Student: The target is a putative secreted Zn-dependent protease from Rhizobium rosettiformans.

Target sequence: MRFIPRSTVFAGFLFALGMALPVSAQEWQPTEKIEHYKVNGTSPMALYQSIGERGPKLSLGRVIAHTTFKLTWQRDYQQQGAACVLATAKPKLVITHTLPKPAQKLPADVAAKWETFYDGIVEHEKLHGQFMKDLTQQIQDVSIGLRDENDPGCKKVRAALQAQLKPISDAHVARHSEYDQVEMSPGGAVHQLILAFLNP

Starting binder: MSNDDLAEALRAFVADALGLDDVEGEVEFNRDDPSEARFTAPDGEVGAQVKPGGPNAATLAVWRYDPETDEDVFPQVNQLPVEDDDD

Structure prediction before any mutation:
Amino acid sequence: MRFIPRSTVFAGFLFALGMALPVSAQEWQPTEKIEHYKVNGTSPMALYQSIGERGPKLSLGRVIAHTTFKLTWQRDYQQQGAACVLATAKPKLVITHTLPKPAQKLPADVAAKWETFYDGIVEHEKLHGQFMKDLTQQIQDVSIGLRDENDPGCKKVRAALQAQLKPISDAHVARHSEYDQVEMSPGGAVHQLILAFLNP
Amino acid sequence: MSNDDLAEALRAFVADALGLDDVEGEVEFNRDDPSEARFTAPDGEVGAQVKPGGPNAATLAVWRYDPETDEDVFPQVNQLPVEDDDD
């Protein structure tokens, strides 16, 4: 992962703050939103057959839901004599969950089954959101204060950050994958939601 | 998914993530984990991974560093598939 400084106001701000900031003292807030796509039908089978959404340009078949993340960084690498230090690392994290919504009024018994199914899928997708928030905090924690004593131009600190981020990113991707593997396997929570929804 | 299908999907994902119509670069498959692929652009390092989570589930992630702007972009998509028998 790589850092994006947007630096005009922050250059002045960093001068005003001239103090060492504690690690993890730099607050951030994600943007997290739910969007819907319409599905047709008034029975569980018809609704499930209508479920299918193309992903954001990449489709691996029909999907119930997808969660997209966009994470960008503003970083301030400060040259301090021969040394370089990464003084700030501010993330911008946007999380979008895309979920199905019936286009028709459902019979009461179908509506109850849909609500249980929908709420379970939302819970599943929101845990992917939490994993991304955890990643963002972990990257910030290893970023701020990263230092090299002989680093004109800050190339060593940038390279050291990249070296630390590689295993973090790999573990993060594996975390999402292992979670879905468990949830979609027989006995898994999402697998059980689908079975319960379709069971007459 | 074949390796050619996966490589095409990864190129499309990287292009969309970077706001481009297409991308130039190499796709390499991890010999120790053939479900993982990496995309490398000629003008900068772009890391990209596709890792399946279960039947048709996927995590698609890319990152790019731009030394001119000191910008990192990390788009990711997690897809929860419909359970189909495509026998």
């Amino acid at each position: 992962m790589r850092f994006i400084p947007r630096s005009t106001v922050f250059a002045g701000f960093l001068f005003a703050l001239g103090m060492a900031l504690p690690v993890s003292a730099q607050e951030w807030q994600p943007t997290e939103k739910i969007e819907h796509y319409k599905v047709n039908g008034t029975s569980p089978m018809a609704l499930y057959q209508s479920i299918g959404e193309r992903g954001p340009k990449l489709s691996l078949g029909r999907v119930i839901a997808h969660t997209t993340f966009k994470l960008t960084w503003q970083r301030d690498y400060q040259q301090q004599g021969a040394a370089c230090v990464l003084a700030t690392a501010k993330p911008k994290l946007v999380i979008t969950h895309t979920l199905p919504k019936p286009a028709q009024k459902l019979p009461a018994d179908v509506a109850a089954k849909w609500e249980t199914f929908y709420d379970g899928i939302v819970e599943h997708e929101k845990l992917h959101g939490q994993f991304m928030k955890d990643l963002t905090q972990q990257i910030q924690d290893v970023s701020i204060g990263l230092r090299d004593e002989n680093d004109p131009g800050c190339k060593k600190v940038r390279a050291a950050l990249q070296a630390q981020l590689k295993p973090i990113s790999d573990a993060h991707v594996a975390r999402h994958s292992e979670y879905d593997q468990v949830e979609m396997s027989p006995g898994g929570a999402v697998h059980q939601l689908i079975l319960a929804f379709l069971n007459p | 998914m074949s390796n050619d299908d996966l490589a095409e999907a990864l190129r499309a994902f990287v292009a969309d993530a970077l706001g481009l119509d297409d991308v130039e670069g190499e796709v390499e498959f991890n010999r120790d984990d053939p479900s993982e692929a990496r995309f490398t652009a000629p003008d900068g390092e772009v890391g990209a991974q596709v890792k399946p989570g279960g039947p048709n589930a996927a995590t698609l992630a890319v990152w790019r560093y731009d030394p001119e702007t000191d910008e990192d972009v990390f788009p990711q998509v997690n897809q929860l598939p419909v359970e189909d028998d495509d026998d």

All structures and binding effects here are computed predictions, with no experimental test behind them.

What does the binder mutation A58V do?

Tutor: It is predicted to weaken binding. Ala58, in strand 4, only grazes target Leu60. Valine makes fuller contact, but binder Thr59 loses target His176, so the added bulk may shift the strand.

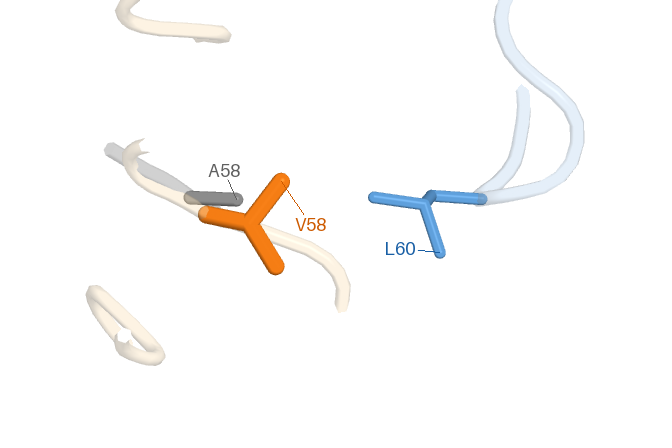
A58V beside target Leu60, with the old side chain gray, the new one orange and target residues blue. Only one of the repeated predictions is pictured each time, with dashes for its possible hydrogen bonds; the description keeps to bonds found in a majority of the models.

Student: What about Q49G?

Tutor: Computed binding goes down sharply. Gln49, in strand 3, rests against target Val173, and the mutant has no reliable bound arrangement. Glycine removes that side chain and may also loosen the strand.

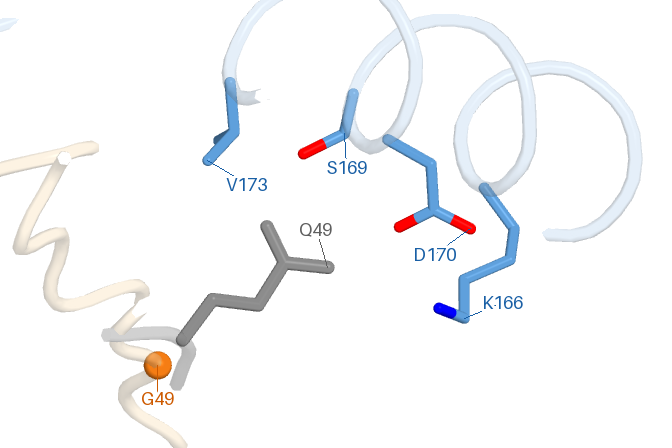
Q49G laid onto the earlier design's pose, near target Lys166, Ser169, Asp170 and Val173.

Student: And D72V?

Tutor: It ranks far worse. Asp72, in strand 5, forms a salt bridge with target Arg75. Valine cannot pair with that charge, which may be why the complex is no longer predicted with confidence.

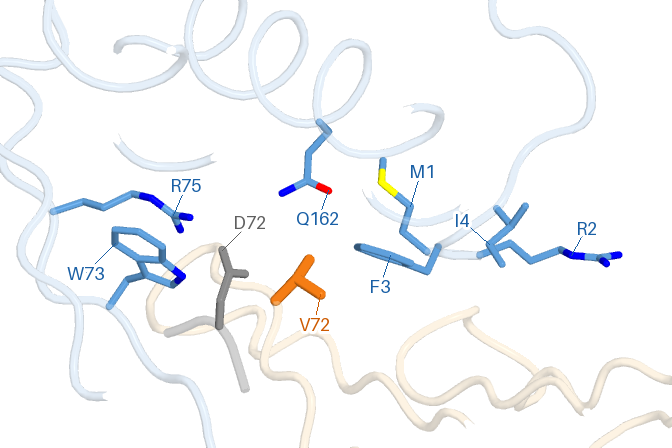
D72V with target residues including Trp73, Arg75 and Gln162.

Student: How does N56E fare?

Tutor: This mutant is expected to be a much weaker binder. Asn56 sits in a loop and just brushes target Leu60, yet glutamate leaves no dependable pose. So faint a contact doesn't explain the drop.

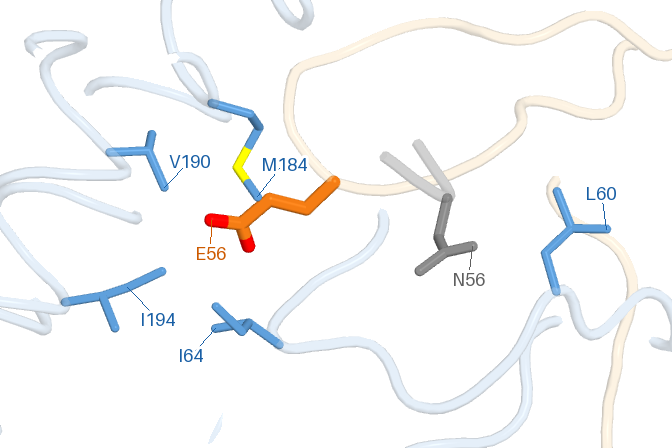
N56E laid onto the earlier design's pose, near target Leu60, Ile64 and Met184.

Student: What happens with V82P?

Tutor: It underperforms badly in silico. Val82, in a loop, nestles among target Tyr48, Ile51, Arg62, Val63 and Ile64, and shares a backbone hydrogen bond with that arginine. The mutant has no convincing placement, perhaps because proline restricts the backbone and lacks an amide hydrogen.

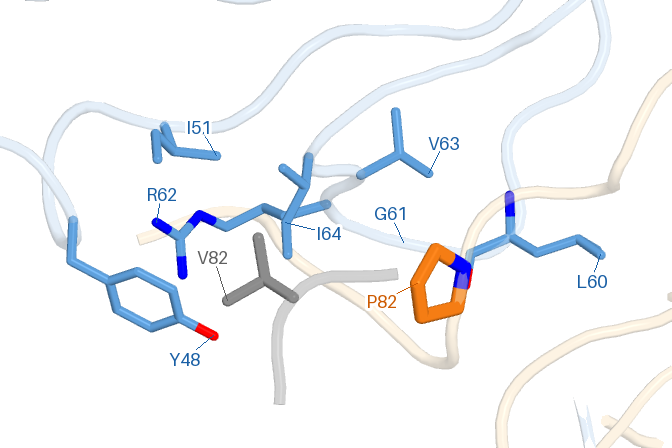
V82P laid onto the earlier design's pose, among target Tyr48, Ile51, Arg62, Val63 and Ile64.

Student: And P75Q?

Tutor: It ranks far better and replaces the starting design as the incumbent. Pro75, in strand 5, scarcely reaches target Phe69 and Lys70. Glutamine lies against that lysine, as binder Val73 now does, though side-chain contacts with target Tyr77 and Leu71 are lost. Binder Phe74 and Gln76 bond to the backbone of a target strand, so removing the proline between them plausibly eases strand pairing.

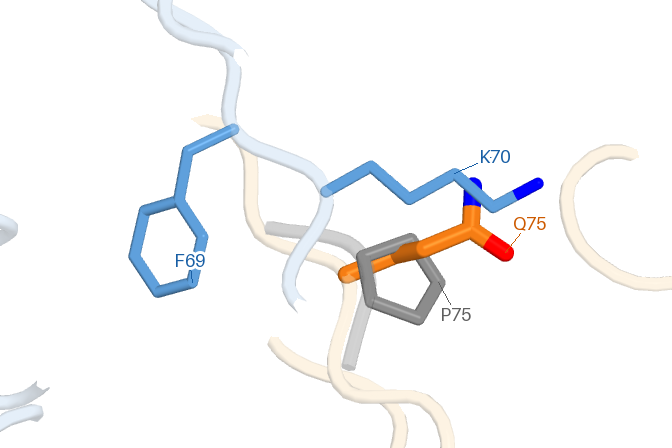
P75Q beside target Phe69 and Lys70.

Student: With Gln75 in place, what does L80N do?

Tutor: Computed binding goes down. Leu80, in strand 5, bonds to the backbone of target Ile64 and Ala65, with its side chain among target Ala65, Ile121, His124, Met184 and Val190. Asparagine keeps only the methionine contact, probably being too polar for this largely hydrophobic pocket.

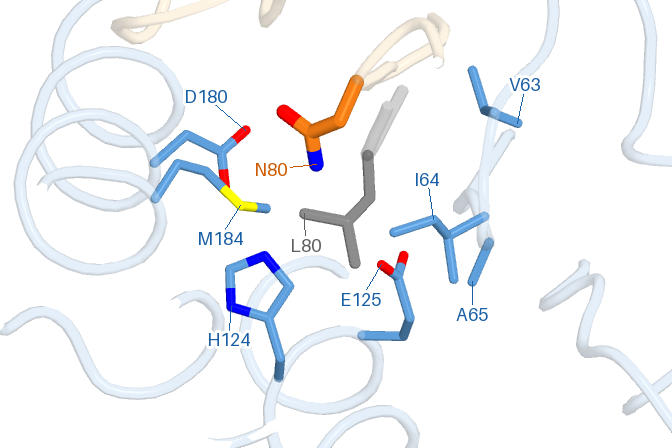
L80N among target Ile64, Ala65, His124 and Met184.

Student: And L80A?

Tutor: That also ranks worse. Alanine touches target Ile64 and keeps the backbone bond to target Ala65, but loses leucine's pocket contacts. Together, these mutants suggest that the position needs both bulk and nonpolar character.

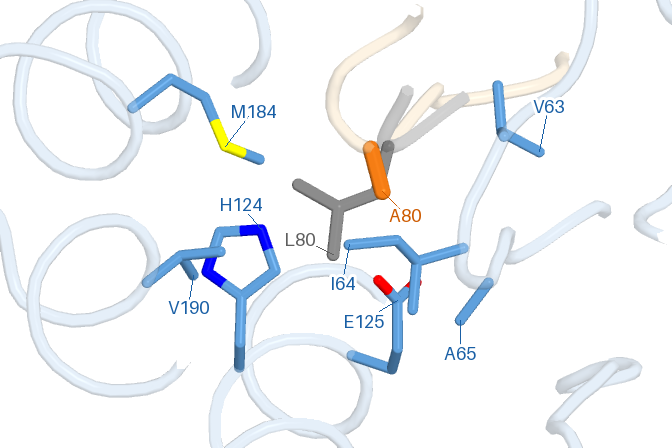
L80A among target Ile64, Ala65, His124, Met184 and Val190.

Student: What about P81L?

Tutor: It is predicted to strengthen binding, making P75Q/P81L the incumbent. At the end of strand 5, Pro81 leans on target Met184, whereas leucine meets the target loop at Leu60, Gly61 and Val63. The binder's own Leu60 also gains contact with target Leu60. Covering this nonpolar patch may outweigh the contacts lost with target Ile121 and Tyr48.

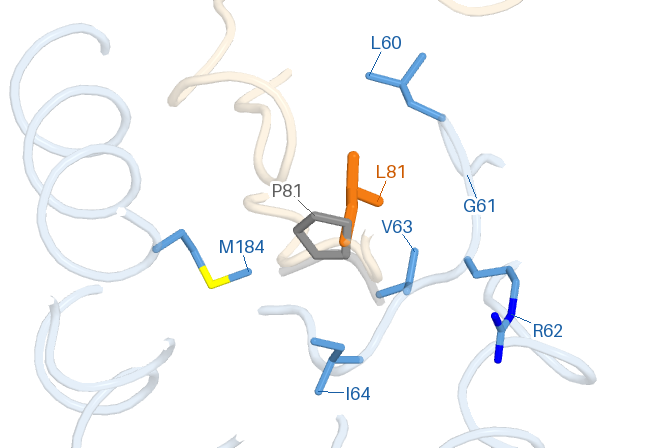
P81L with target Leu60, Gly61, Val63 and Met184.

Student: How does E83P compare?

Tutor: It ranks about the same and is not kept. In the incumbent, the loop residue Glu83 has no consistent target contact, and proline only skims target Tyr48 and Ile64, so little seems to be at stake.

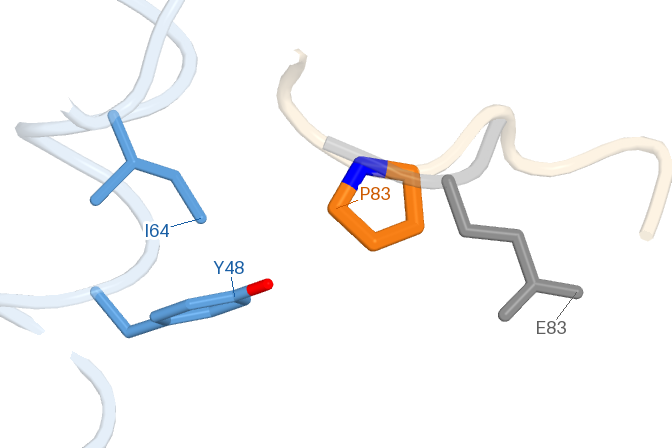
E83P near target Tyr48 and Ile64.

Student: What does Q49V do?

Tutor: Computed binding is essentially unchanged, so Gln49 stays. Valine gives up a hydrogen bond to target Asp170 but still meets target Val173. Given the glycine result, that contact or support for the strand seems more important than the bond.

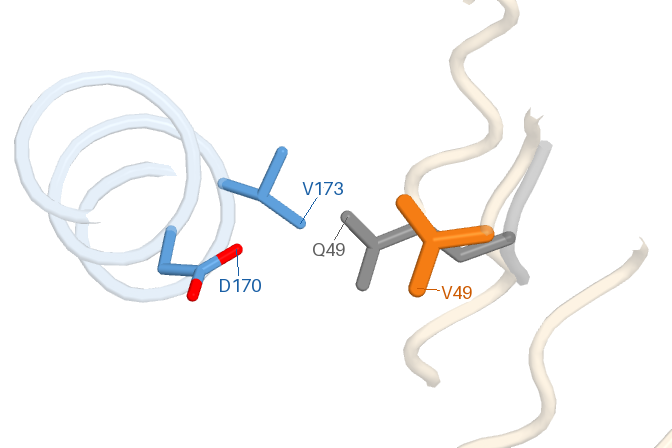
Q49V beside target Asp170 and Val173.

Student: And F74V?

Tutor: It roughly ties in silico, and the incumbent stands. Phe74, in strand 5, reaches target Met132, Leu135 and His172, while valine touches target Phe69 instead. Both keep the backbone bond to target Leu71, which may matter more than the ring.

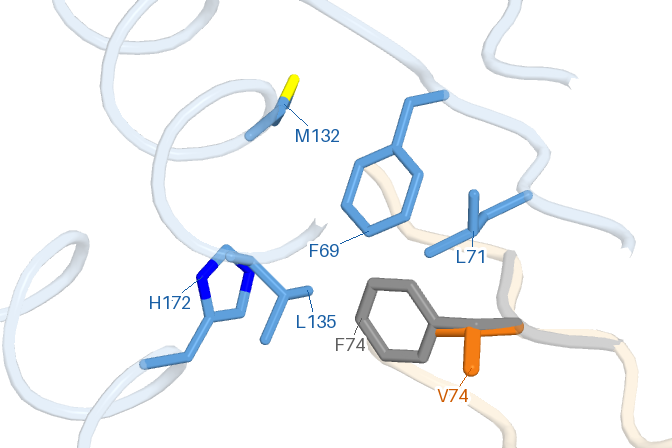
F74V among target Phe69, Leu71, Met132, Leu135 and His172.

Student: What about K51R?

Tutor: No real change in binding is predicted, and Lys51 remains in strand 3. Both side chains lie against target Val173 and Ala174. Arginine loses the contacts with target Ser177, perhaps offset by gains elsewhere, such as binder Leu80 meeting target Ile121.

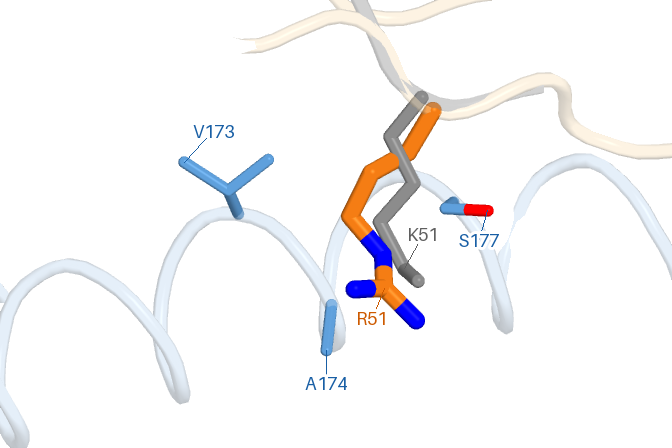
K51R beside target Val173, Ala174 and Ser177.

Student: How does E71V fare?

Tutor: It ranks about level and is set aside. Glu71, in strand 5, forms a salt bridge with target Arg75 and a hydrogen bond with target Tyr77. Valine makes no lasting contact, but binder Asp72 and Asp70 settle against those residues and may compensate.

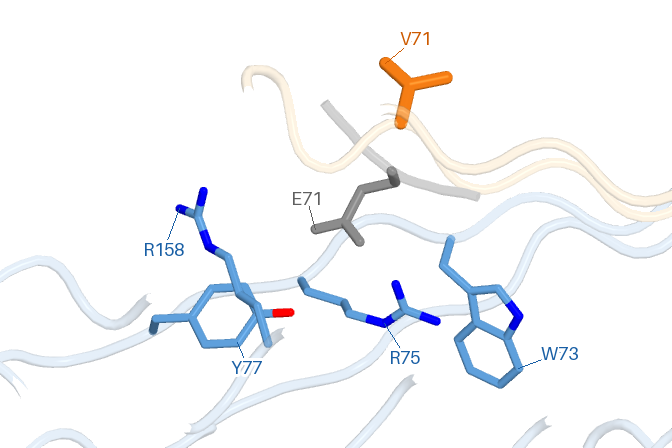
E71V near target Trp73, Arg75, Tyr77 and Arg158.

Student: And D70A?

Tutor: It is expected to bind about as well, so the incumbent holds. Asp70, in strand 5, engages target Arg158 through a salt bridge and a backbone hydrogen bond. Alanine simply rests against that arginine, suggesting the charge pair is dispensable.

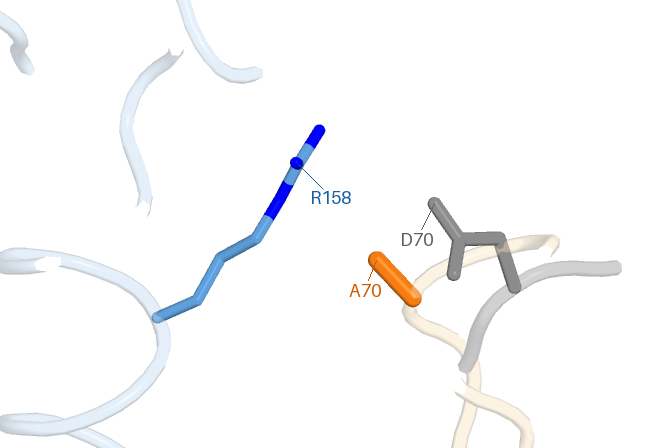
D70A beside target Arg158.

Student: What happens with Q75F?

Tutor: Computed binding holds steady, and Gln75 is retained. Phenylalanine lies against target Lys70 just as glutamine does. Since such different side chains fare alike, the earlier gain probably came from removing proline or making this contact, with no need for glutamine's polar group.

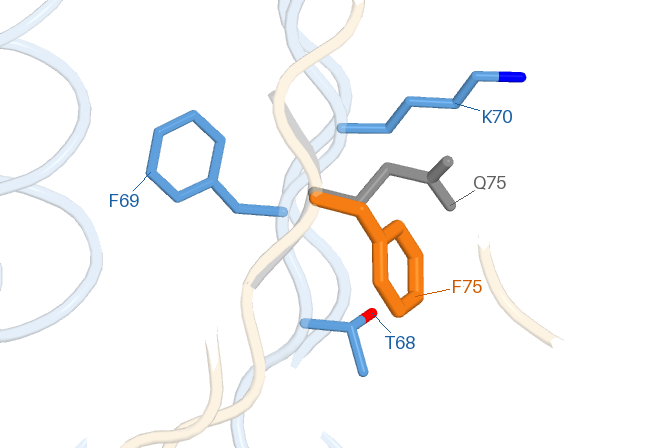
Q75F beside target Thr68, Phe69 and Lys70.

Student: Which design is best overall?

Tutor: The P75Q/P81L mutant, which ranks far better than the start and has a confidently predicted interface.

Final sequence: MSNDDLAEALRAFVADALGLDDVEGEVEFNRDDPSEARFTAPDGEVGAQVKPGGPNAATLAVWRYDPETDEDVFQQVNQLLVEDDDD

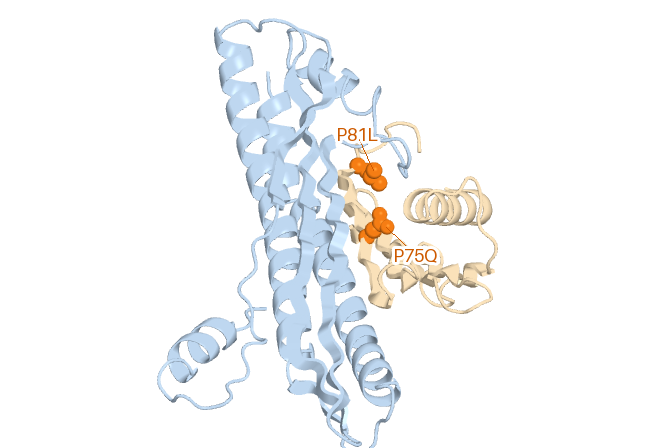
The final complex, with the target pale blue, the binder pale orange and the side chains changed by P75Q/P81L as orange spheres.

Student: What does this target want from a binder?

Tutor: The predictions favor a strand that pairs with the target's backbone through binder Phe74, Gln76, Asn78 and Leu80, continued by Val82. They favor a bulky nonpolar side chain at binder position 80, leucine at 81 against the target loop, and glutamine or phenylalanine at 75 against target Lys70. Binder position 49 appears to need a side chain that reaches target Val173, and 72 an acidic one facing target Arg75. Binder positions 51, 70, 71, 74 and 83 each tolerate the one substitution tried.

The models argue against proline at binder positions 75 and 82, glycine at 49, a small or polar residue at 80, valine at 58 or 72, and glutamate at 56.